Substitutions in a helical minibinder against a carboxymuconolactone decarboxylase-like protein

The binder covers a mostly helical surface near the C-terminus of a carboxymuconolactone decarboxylase-like domain-containing protein from Pseudoalteromonas, where alanines, branched hydrophobic residues and a methionine lie among several asparagines. Every structure and binding effect described here is computed, and none is measured.

Target sequence: MLKVNNHTKYSLVAAIAALAAMGELYRLKSLLNEGLDQGLTIDELNSAFSYMVRFIGLPRALNSLNVLKQICLQRQPNSTVLVEQEIEQTSTASVNAANNRLSQQCLLAIKLGTLAVDDNFEPLLQTHLAACLDSQFEVTHINTVINSLAIKADINVAMRANVSFANLLAHA

Starting 70-residue binder: DDDDDDDDDDDEDEERRIIVIWFFVGAFLFRIMKGGDPDDVIKEILKEFKDEEDKEAFKKLVKEAIKMLR

The predicted pose of the binder on its target:
């Protein structure tokens, strides 16, 4: 199938972020394996979940990192130390843009997918969508994320993002 | 003979269908946010679909979208 490239990487990690934020760990494991098969790296995924701590809290982020650890053990049995070390670094609030393996587009997409999970995030989602349009994350990028959410994550998450985006555009 | 069964094309066609349907859901949402009547906007957008399966998928999605607005 299609290999992940810079144009699709952000949309894939957004769907991964949505499943992690939902706590859908079984589905998350399946999508993480798909992402790795398509060219996402362990470092990129570890960075994504570390970034998410600020939105979903440490327990949910750690659950997602543990799923990633399980996948790493299945693929490369001697790789457990790397994932655990990055979890410890995340807990010290060492998450910053300079140490992030992910592009700004990926970070914007992860936040979009995360915030679309719950109605309680709606004010933050509106602010974030506005920030996306002021950056390198244009209308086509936002629509690509919404499509990825619909296809690979959850239809209700995709709809919430789409409704929020339409509302932003109508009142801009 | 199996070369005629290009499975990659079927998956890409389904994703393209989903992308097109969601494009029109976005158009619907934008138009009703601008004050359009939902029933009128639905009628106009349905003219853009040729496949009855796509029409039904679109109608189901906009019904869910209207529920989220309320």
């Amino acid at each position: 199938m299609l290999k992940v490239n810079n144009h699709t990487k952000y949309s894939l990690v957004a769907a991964i972020a949505a499943l992690a934020a939902m706590g859908e760990l079984y589905r998350l494991k399946s999508l993480l394996n798909e992402g790795l098969d398509q060219g996402l790296t362990i470092d990129e995924l570890n960075s994504a979940f570390s970034y998410m701590v600020r939105f979903i809290g440490l327990p949910r982020a750690l659950n997602s990192l543990n799923v990633l650890k399980q996948i790493c053990l299945q693929r490369q049995p001697n790789s457990t130390v790397l994932v655990e070390q990055e979890i410890e670094q995340t807990s010290t609030a060492s998450v910053n843009a300079a140490n992030n393996r992910l592009s700004q587009q990926c970070l914007l997409a992860i936040k979009l997918g995360t915030l679309a999970v719950d109605d309680n995030f709606e004010p933050l989602l509106q602010t974030h969508l506005a920030a996306c349009l002021d950056s390198q994350f244009e209308v086509t990028h936002i629509n690509t994320v919404i499509n990825s959410l619909a296809i690979k994550a959850d239809i209700n998450v995709a709809m919430r993002a789409n409704v929020s985006f339409a509302n932003l555009l109508a009142h801009a | 003979d199996d070369d005629d069964d290009d499975d990659d094309d079927d998956d890409e066609d389904e994703e393209r269908r989903i992308i097109v349907i969601w494009f029109f859901v976005g158009a619907f949402l934008f138009r009703i946010m601008k004050g359009g009547d939902p029933d009128d906007v639905i009628k106009e957008i349905l003219k853009e679909f040729k496949d009855e399966e796509d029409k039904e998928a679109f109608k189901k999605l906009v019904k869910e979208a209207i529920k989220m607005l309320r």

The binder's first helix runs along the target from Asn147 and Ile151 to Ala170, while its third helix covers target Ile155, Met159 and Val163. Each mutant is made from the baseline, the best design so far, and is compared with it.

The first mutant has serine in place of binder Ile19, which touches target Asn147, and methionine in place of Trp22, which lies against target Ile146, Ala150, Ile155, Ala158, Met159 and Asn162. After these substitutions the binder is predicted to bind more tightly, and both enter the baseline. Ser19 still meets Asn147. Met22 gives up Ile146 and Ile155 but gains a backbone hydrogen bond with Asn162, and binder Glu15 forms a salt bridge with target Lys152. Less bulk may let the helix settle better, though neither substitution can be credited alone.

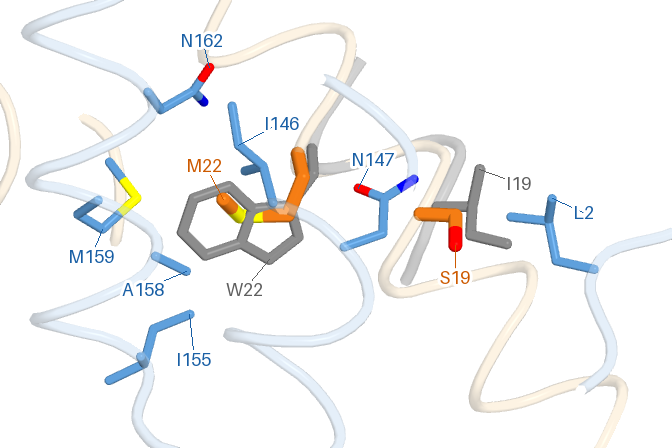
Methionine in place of Trp22 and serine in place of Ile19 near target Asn147, Met159 and Asn162, with old side chains gray, new ones orange and target residues blue. Dashes in these pictures mark polar contacts in a single prediction; a bond that most other predictions lack is treated as absent in the text.

Next comes phenylalanine in place of binder Glu15, which rests on target Ile151 and pairs with Lys152. The substitution is predicted to weaken the interaction greatly, and it is dropped. No reliable bound structure emerges, but an uncharged ring cannot keep the salt bridge, which may account for the loss.

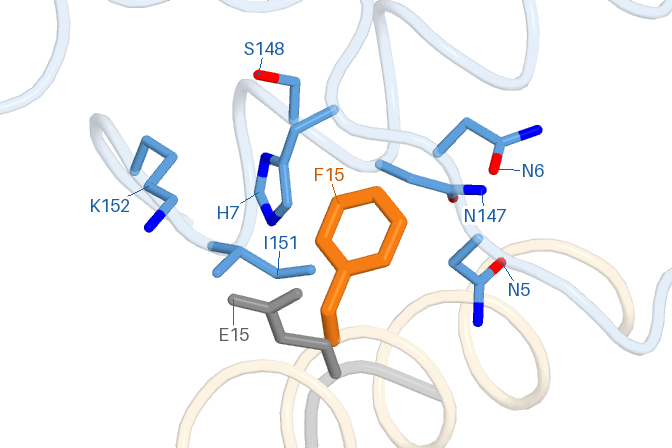
Phenylalanine in place of Glu15, near target Ile151 and Lys152.

Histidine in place of binder Ser19, beside target Asn147, is combined with valine in place of Met68, which touches target Met159 and Val163. Set against the baseline, this mutant has inferior predicted binding. Its placement is uncertain, so crowding by histidine and the shorter reach of valine are both only possibilities.

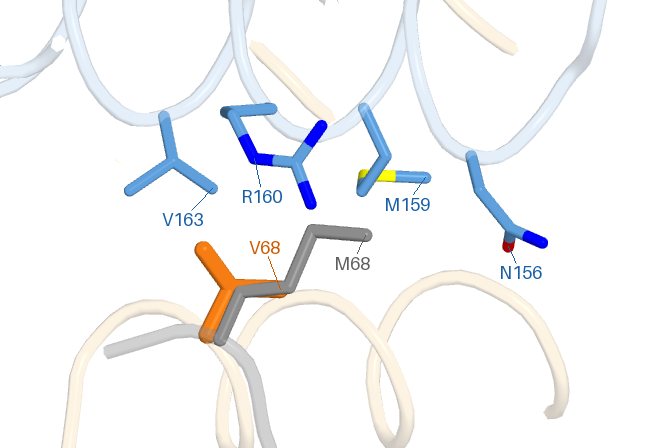
Valine in place of Met68, near target Met159 and Val163.

Another mutant restores isoleucine in place of binder Ser19, by target Asn147, and puts alanine in place of Phe30, which covers target Leu169 and Ala170. The binder is then expected to bind more loosely, and the baseline stands. The complex cannot be modelled with confidence. Removing the ring plausibly costs hydrophobic contact, but the isoleucine may also contribute.

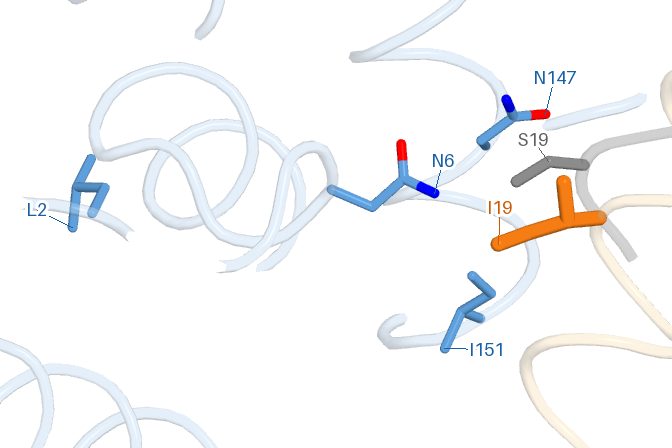
Isoleucine in place of Ser19, near target Asn147 and Ile151.

Asparagine in place of binder Phe30 alters the contact with target Leu169 and Ala170 by itself. Its computed effect is to weaken the interaction, so phenylalanine stays. Although the mutant has no dependable pose, the result suggests that this nonpolar patch needs more cover than a small polar amide gives.

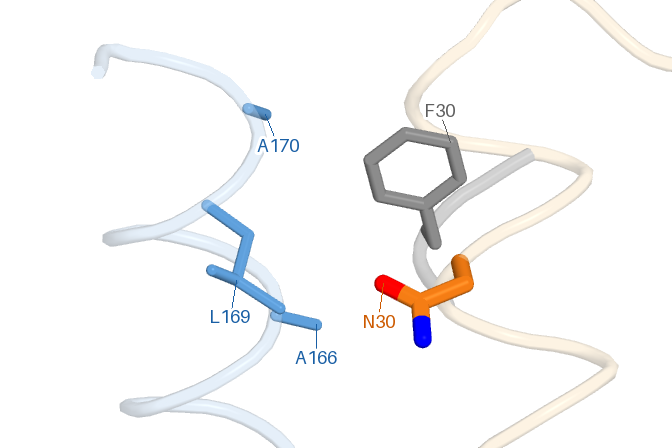
Asparagine in place of Phe30, near target Leu169 and Ala170.

The following mutant has glutamine in place of binder Lys34, which lies against target Ala170 and hydrogen-bonds to its backbone. Its predicted binding is inferior to the baseline's, and it is set aside. How it sits is unresolved. Ala170 is at the end of a helix, where free carbonyls suit a positive group, so a shorter, neutral side chain may serve less well.

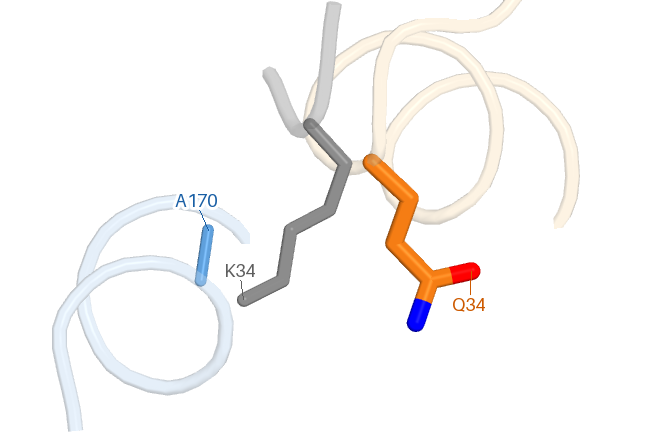
Glutamine in place of Lys34, near target Ala170.

Leucine in place of binder Met33 changes the residue facing target Ala166, Asn167 and Ala170. With it the binder is predicted to bind much more tightly, and leucine is carried forward. The same target residues are touched, so the contacts do not explain the gain. Leucine is less flexible than methionine and may fit this shallow surface at a smaller cost in lost motion.

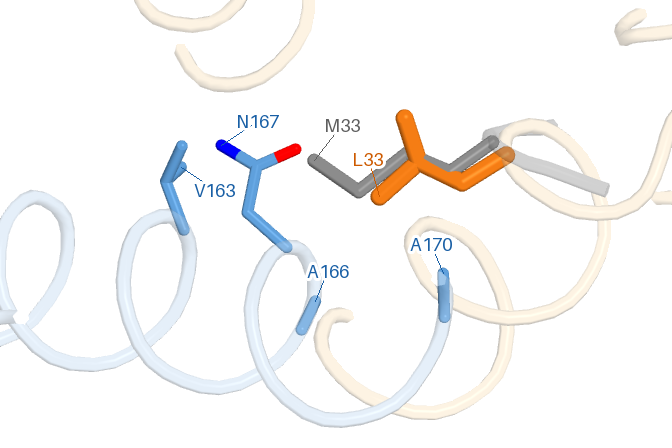
Leucine in place of Met33, near target Ala166, Asn167 and Ala170.

Leucine in place of binder Ser19, next to target Asn147, comes with tyrosine in place of Met68, on target Met159 and Val163. The pair is expected to weaken the interaction greatly, and neither is kept. Leu19 adds contacts with target Ser148 and Ile151, and Tyr68 keeps the methionine's partners. However, binder Met22 gains Asn147 while losing its packing against Asn162, and binder Val25 leaves Met159. The added bulk seems to shift the middle of the helix.

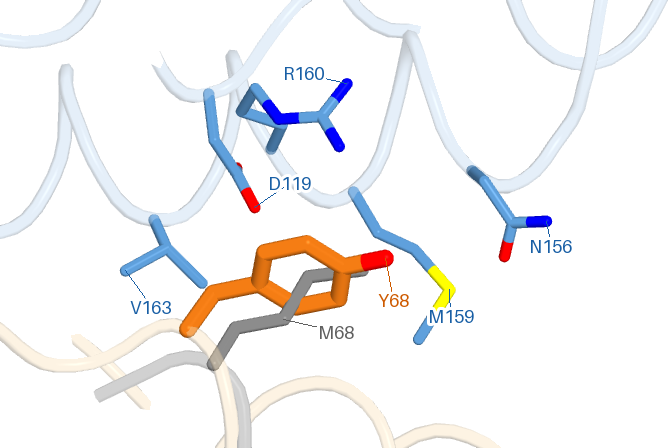
Tyrosine in place of Met68, near target Met159, Arg160 and Val163.

The next mutant has lysine in place of binder Asp11, which makes no lasting target contact, and isoleucine in place of Leu29, which touches target Val163 and Ala166. Its predicted binding is superior, and it becomes the baseline. Lys11 also lacks a stable partner, and Ile29 touches what leucine did. Binder Met68 gains target Arg160, while Leu33 loses Ala166. These small shifts neither explain the improvement nor show which substitution supplies it.

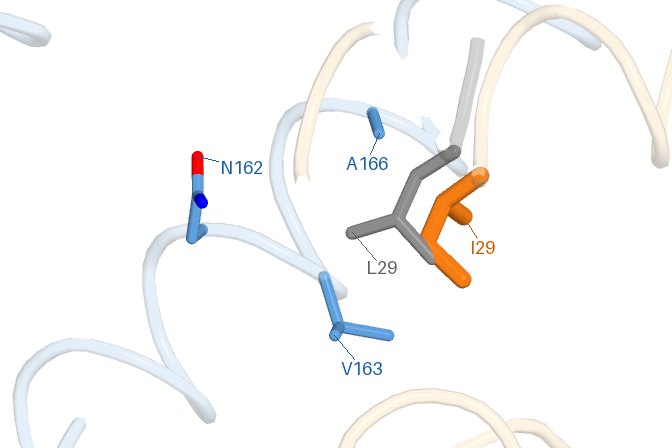
Isoleucine in place of Leu29, near target Val163 and Ala166.

Phenylalanine goes in place of both binder Met22, on target Ala150, Ala158, Met159 and Asn162, and Leu33, on target Asn167 and Ala170. The binder is now predicted to bind far more loosely, so the baseline holds. Yet Phe22 adds target Ile146 and Ile155, and Phe33 adds Ala166 and His171. Touching more residues need not mean fitting better, and one or both rigid rings may hold the helix in a poorer position.

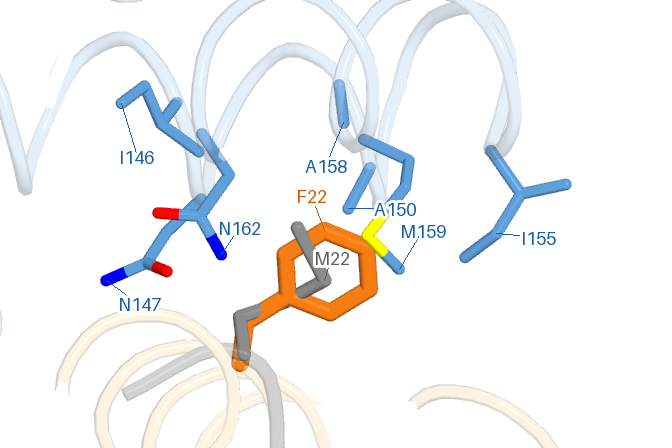
Phenylalanine in place of Met22, near target Ile146, Ile155, Met159 and Asn162.

Alanine in place of binder Ile29, against target Val163 and Ala166, is paired with proline in place of Leu33, against target Asn167 and Ala170. Together they are predicted to weaken the interaction severely, and the mutant is discarded. It yields no trustworthy pose. Proline is the likelier cause, since it lacks the backbone NH that a helix needs and also replaces a well-placed leucine.

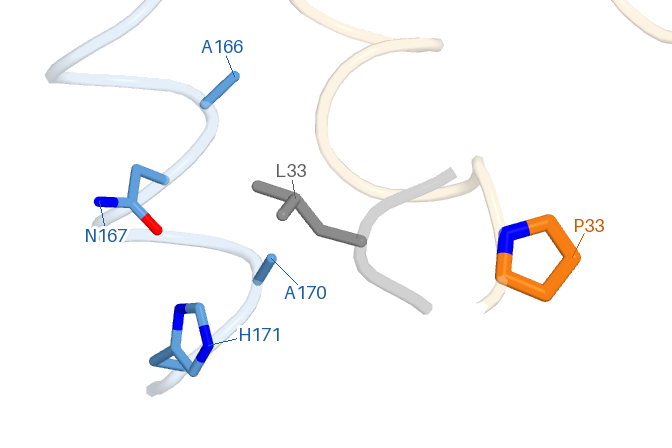
Proline in place of Leu33, laid onto the earlier design's pose near target Asn167 and Ala170.

Glutamine in place of binder Gly26, which only grazes target Asn162 and Ala166, comes with arginine in place of Lys34, which touches and hydrogen-bonds to target Ala170. Compared with the baseline, predicted binding is superior, and both are adopted. Gln26 rests against Asn162 and Ala166 and hydrogen-bonds to target Asn143 and Asn162, while Arg34 keeps the bond to the Ala170 backbone. An amide filling the gap between asparagines is a plausible explanation, but the arginine's share is unknown.

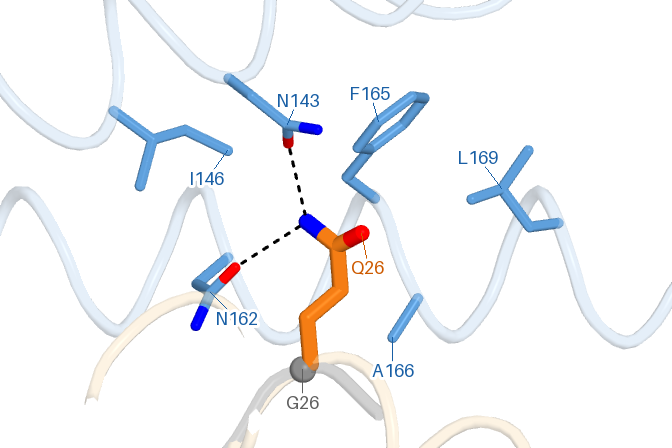
Glutamine in place of Gly26, near target Asn143, Asn162 and Ala166.

Arginine in place of binder Glu15, now touching just target Ile151, is combined with alanine in place of Phe30, over target Leu169 and Ala170. After this the binder is expected to bind far more loosely, and neither is retained. The bound arrangement is uncertain. Arginine may be repelled by target Lys152 while alanine uncovers the hydrophobic patch, consistent with the earlier losses at both positions.

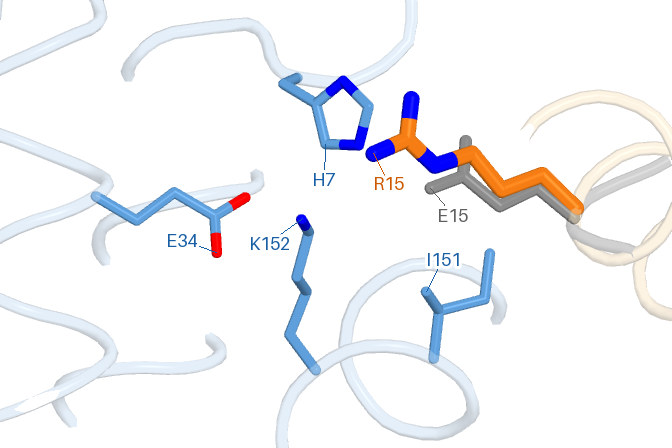
Arginine in place of Glu15, laid onto the earlier design's pose near target Ile151 and Lys152.

Glutamine in place of binder Met22 changes the side chain on target Ala150, Ala158, Met159 and Asn162. Its computed effect is to weaken the interaction greatly, so methionine remains. No credible pose is found. Because the side chains are similar in length, the probable trouble is a polar amide in a largely nonpolar site.

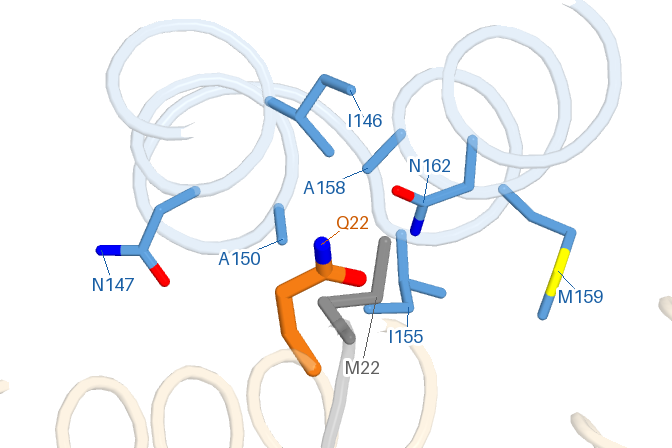
Glutamine in place of Met22, near target Ala150, Ala158, Met159 and Asn162.

Alanine in place of binder Ile29, which now touches only target Ala166, is tried alone. Its predicted binding is superior to the baseline's, and it is kept. Ala29 hardly reaches Ala166, so new contact is not the reason. Alanine favors a helix and may leave its neighbors room to settle. This also points to proline as the problem in the earlier pair, although the baseline has since changed.

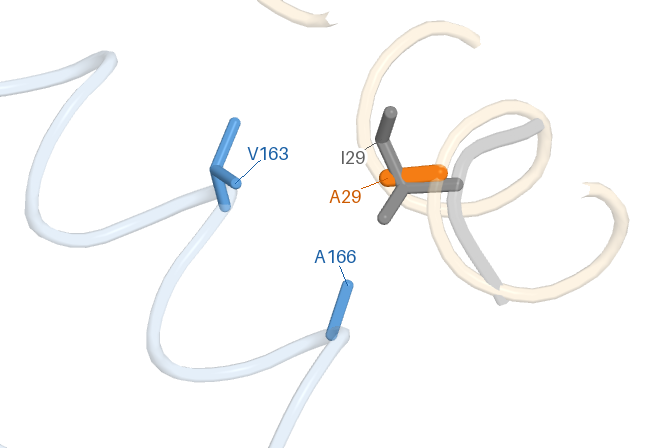
Alanine in place of Ile29, near target Val163 and Ala166.

Arginine in place of binder Lys63, which has no persistent target contact, accompanies leucine in place of Met68, on target Met159, Arg160 and Val163. The binder is predicted to bind about as before, and the baseline is unchanged. Arg63 finds no steady partner, and Leu68 loses Arg160 but keeps Met159 and Val163, suggesting that the hydrophobic contacts matter more here.

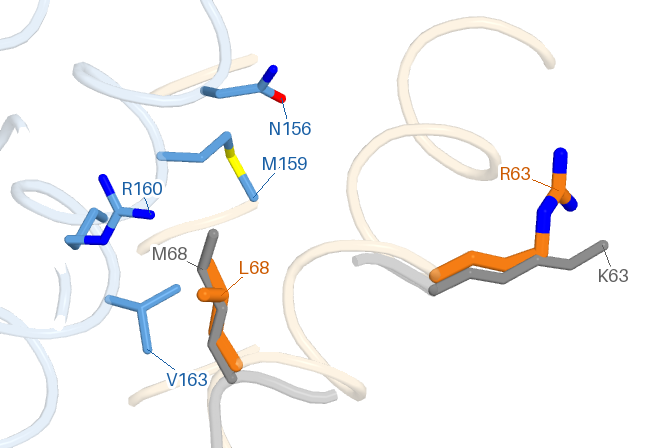
Leucine in place of Met68 and arginine in place of Lys63, with target Met159, Arg160 and Val163.

The best design overall carries Lys11, Ser19, Met22, Gln26, Ala29, Leu33 and Arg34. It has a confidently modelled interface and is predicted to bind far better than the starting binder.

Final sequence: DDDDDDDDDDKEDEERRISVIMFFVQAFAFRILRGGDPDDVIKEILKEFKDEEDKEAFKKLVKEAIKMLR

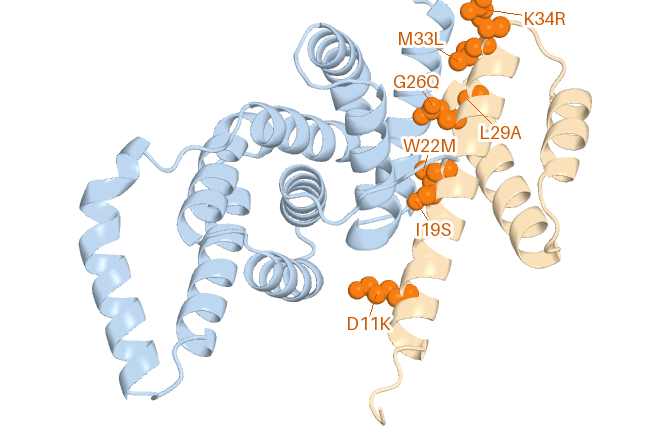
The whole final complex, with the target pale blue, the binder pale orange and side chains that differ from the start as orange spheres.

Against this target, the predictions favor closely fitting hydrophobic side chains on the binder's first helix: methionine at position 22 against target Ala150, Ala158 and Met159, phenylalanine at 30 over Leu169 and Ala170, and leucine at 33 on Ala166, Asn167 and Ala170. Position 29 does best with alanine. On the third helix, Leu61 covers target Ile155 and Met159, and either methionine or leucine suits position 68.

The favored polar residues are glutamate at binder position 15 near target Lys152 and a long, positive side chain at 34 by the Ala170 backbone. Glutamine at 26, between target Asn143 and Asn162, and a small serine at 19 are also favored, though each is tested only alongside another substitution. Lys11 ends up near the like charge of target Lys152 and should not be assumed helpful. The predictions argue against polar amides at 22 or 30, replacing Glu15 and losing the charge at 34. On the less direct evidence of paired substitutions, they also discourage proline at 33, bulk at 19 and aromatic rings at 22, 33 or 68.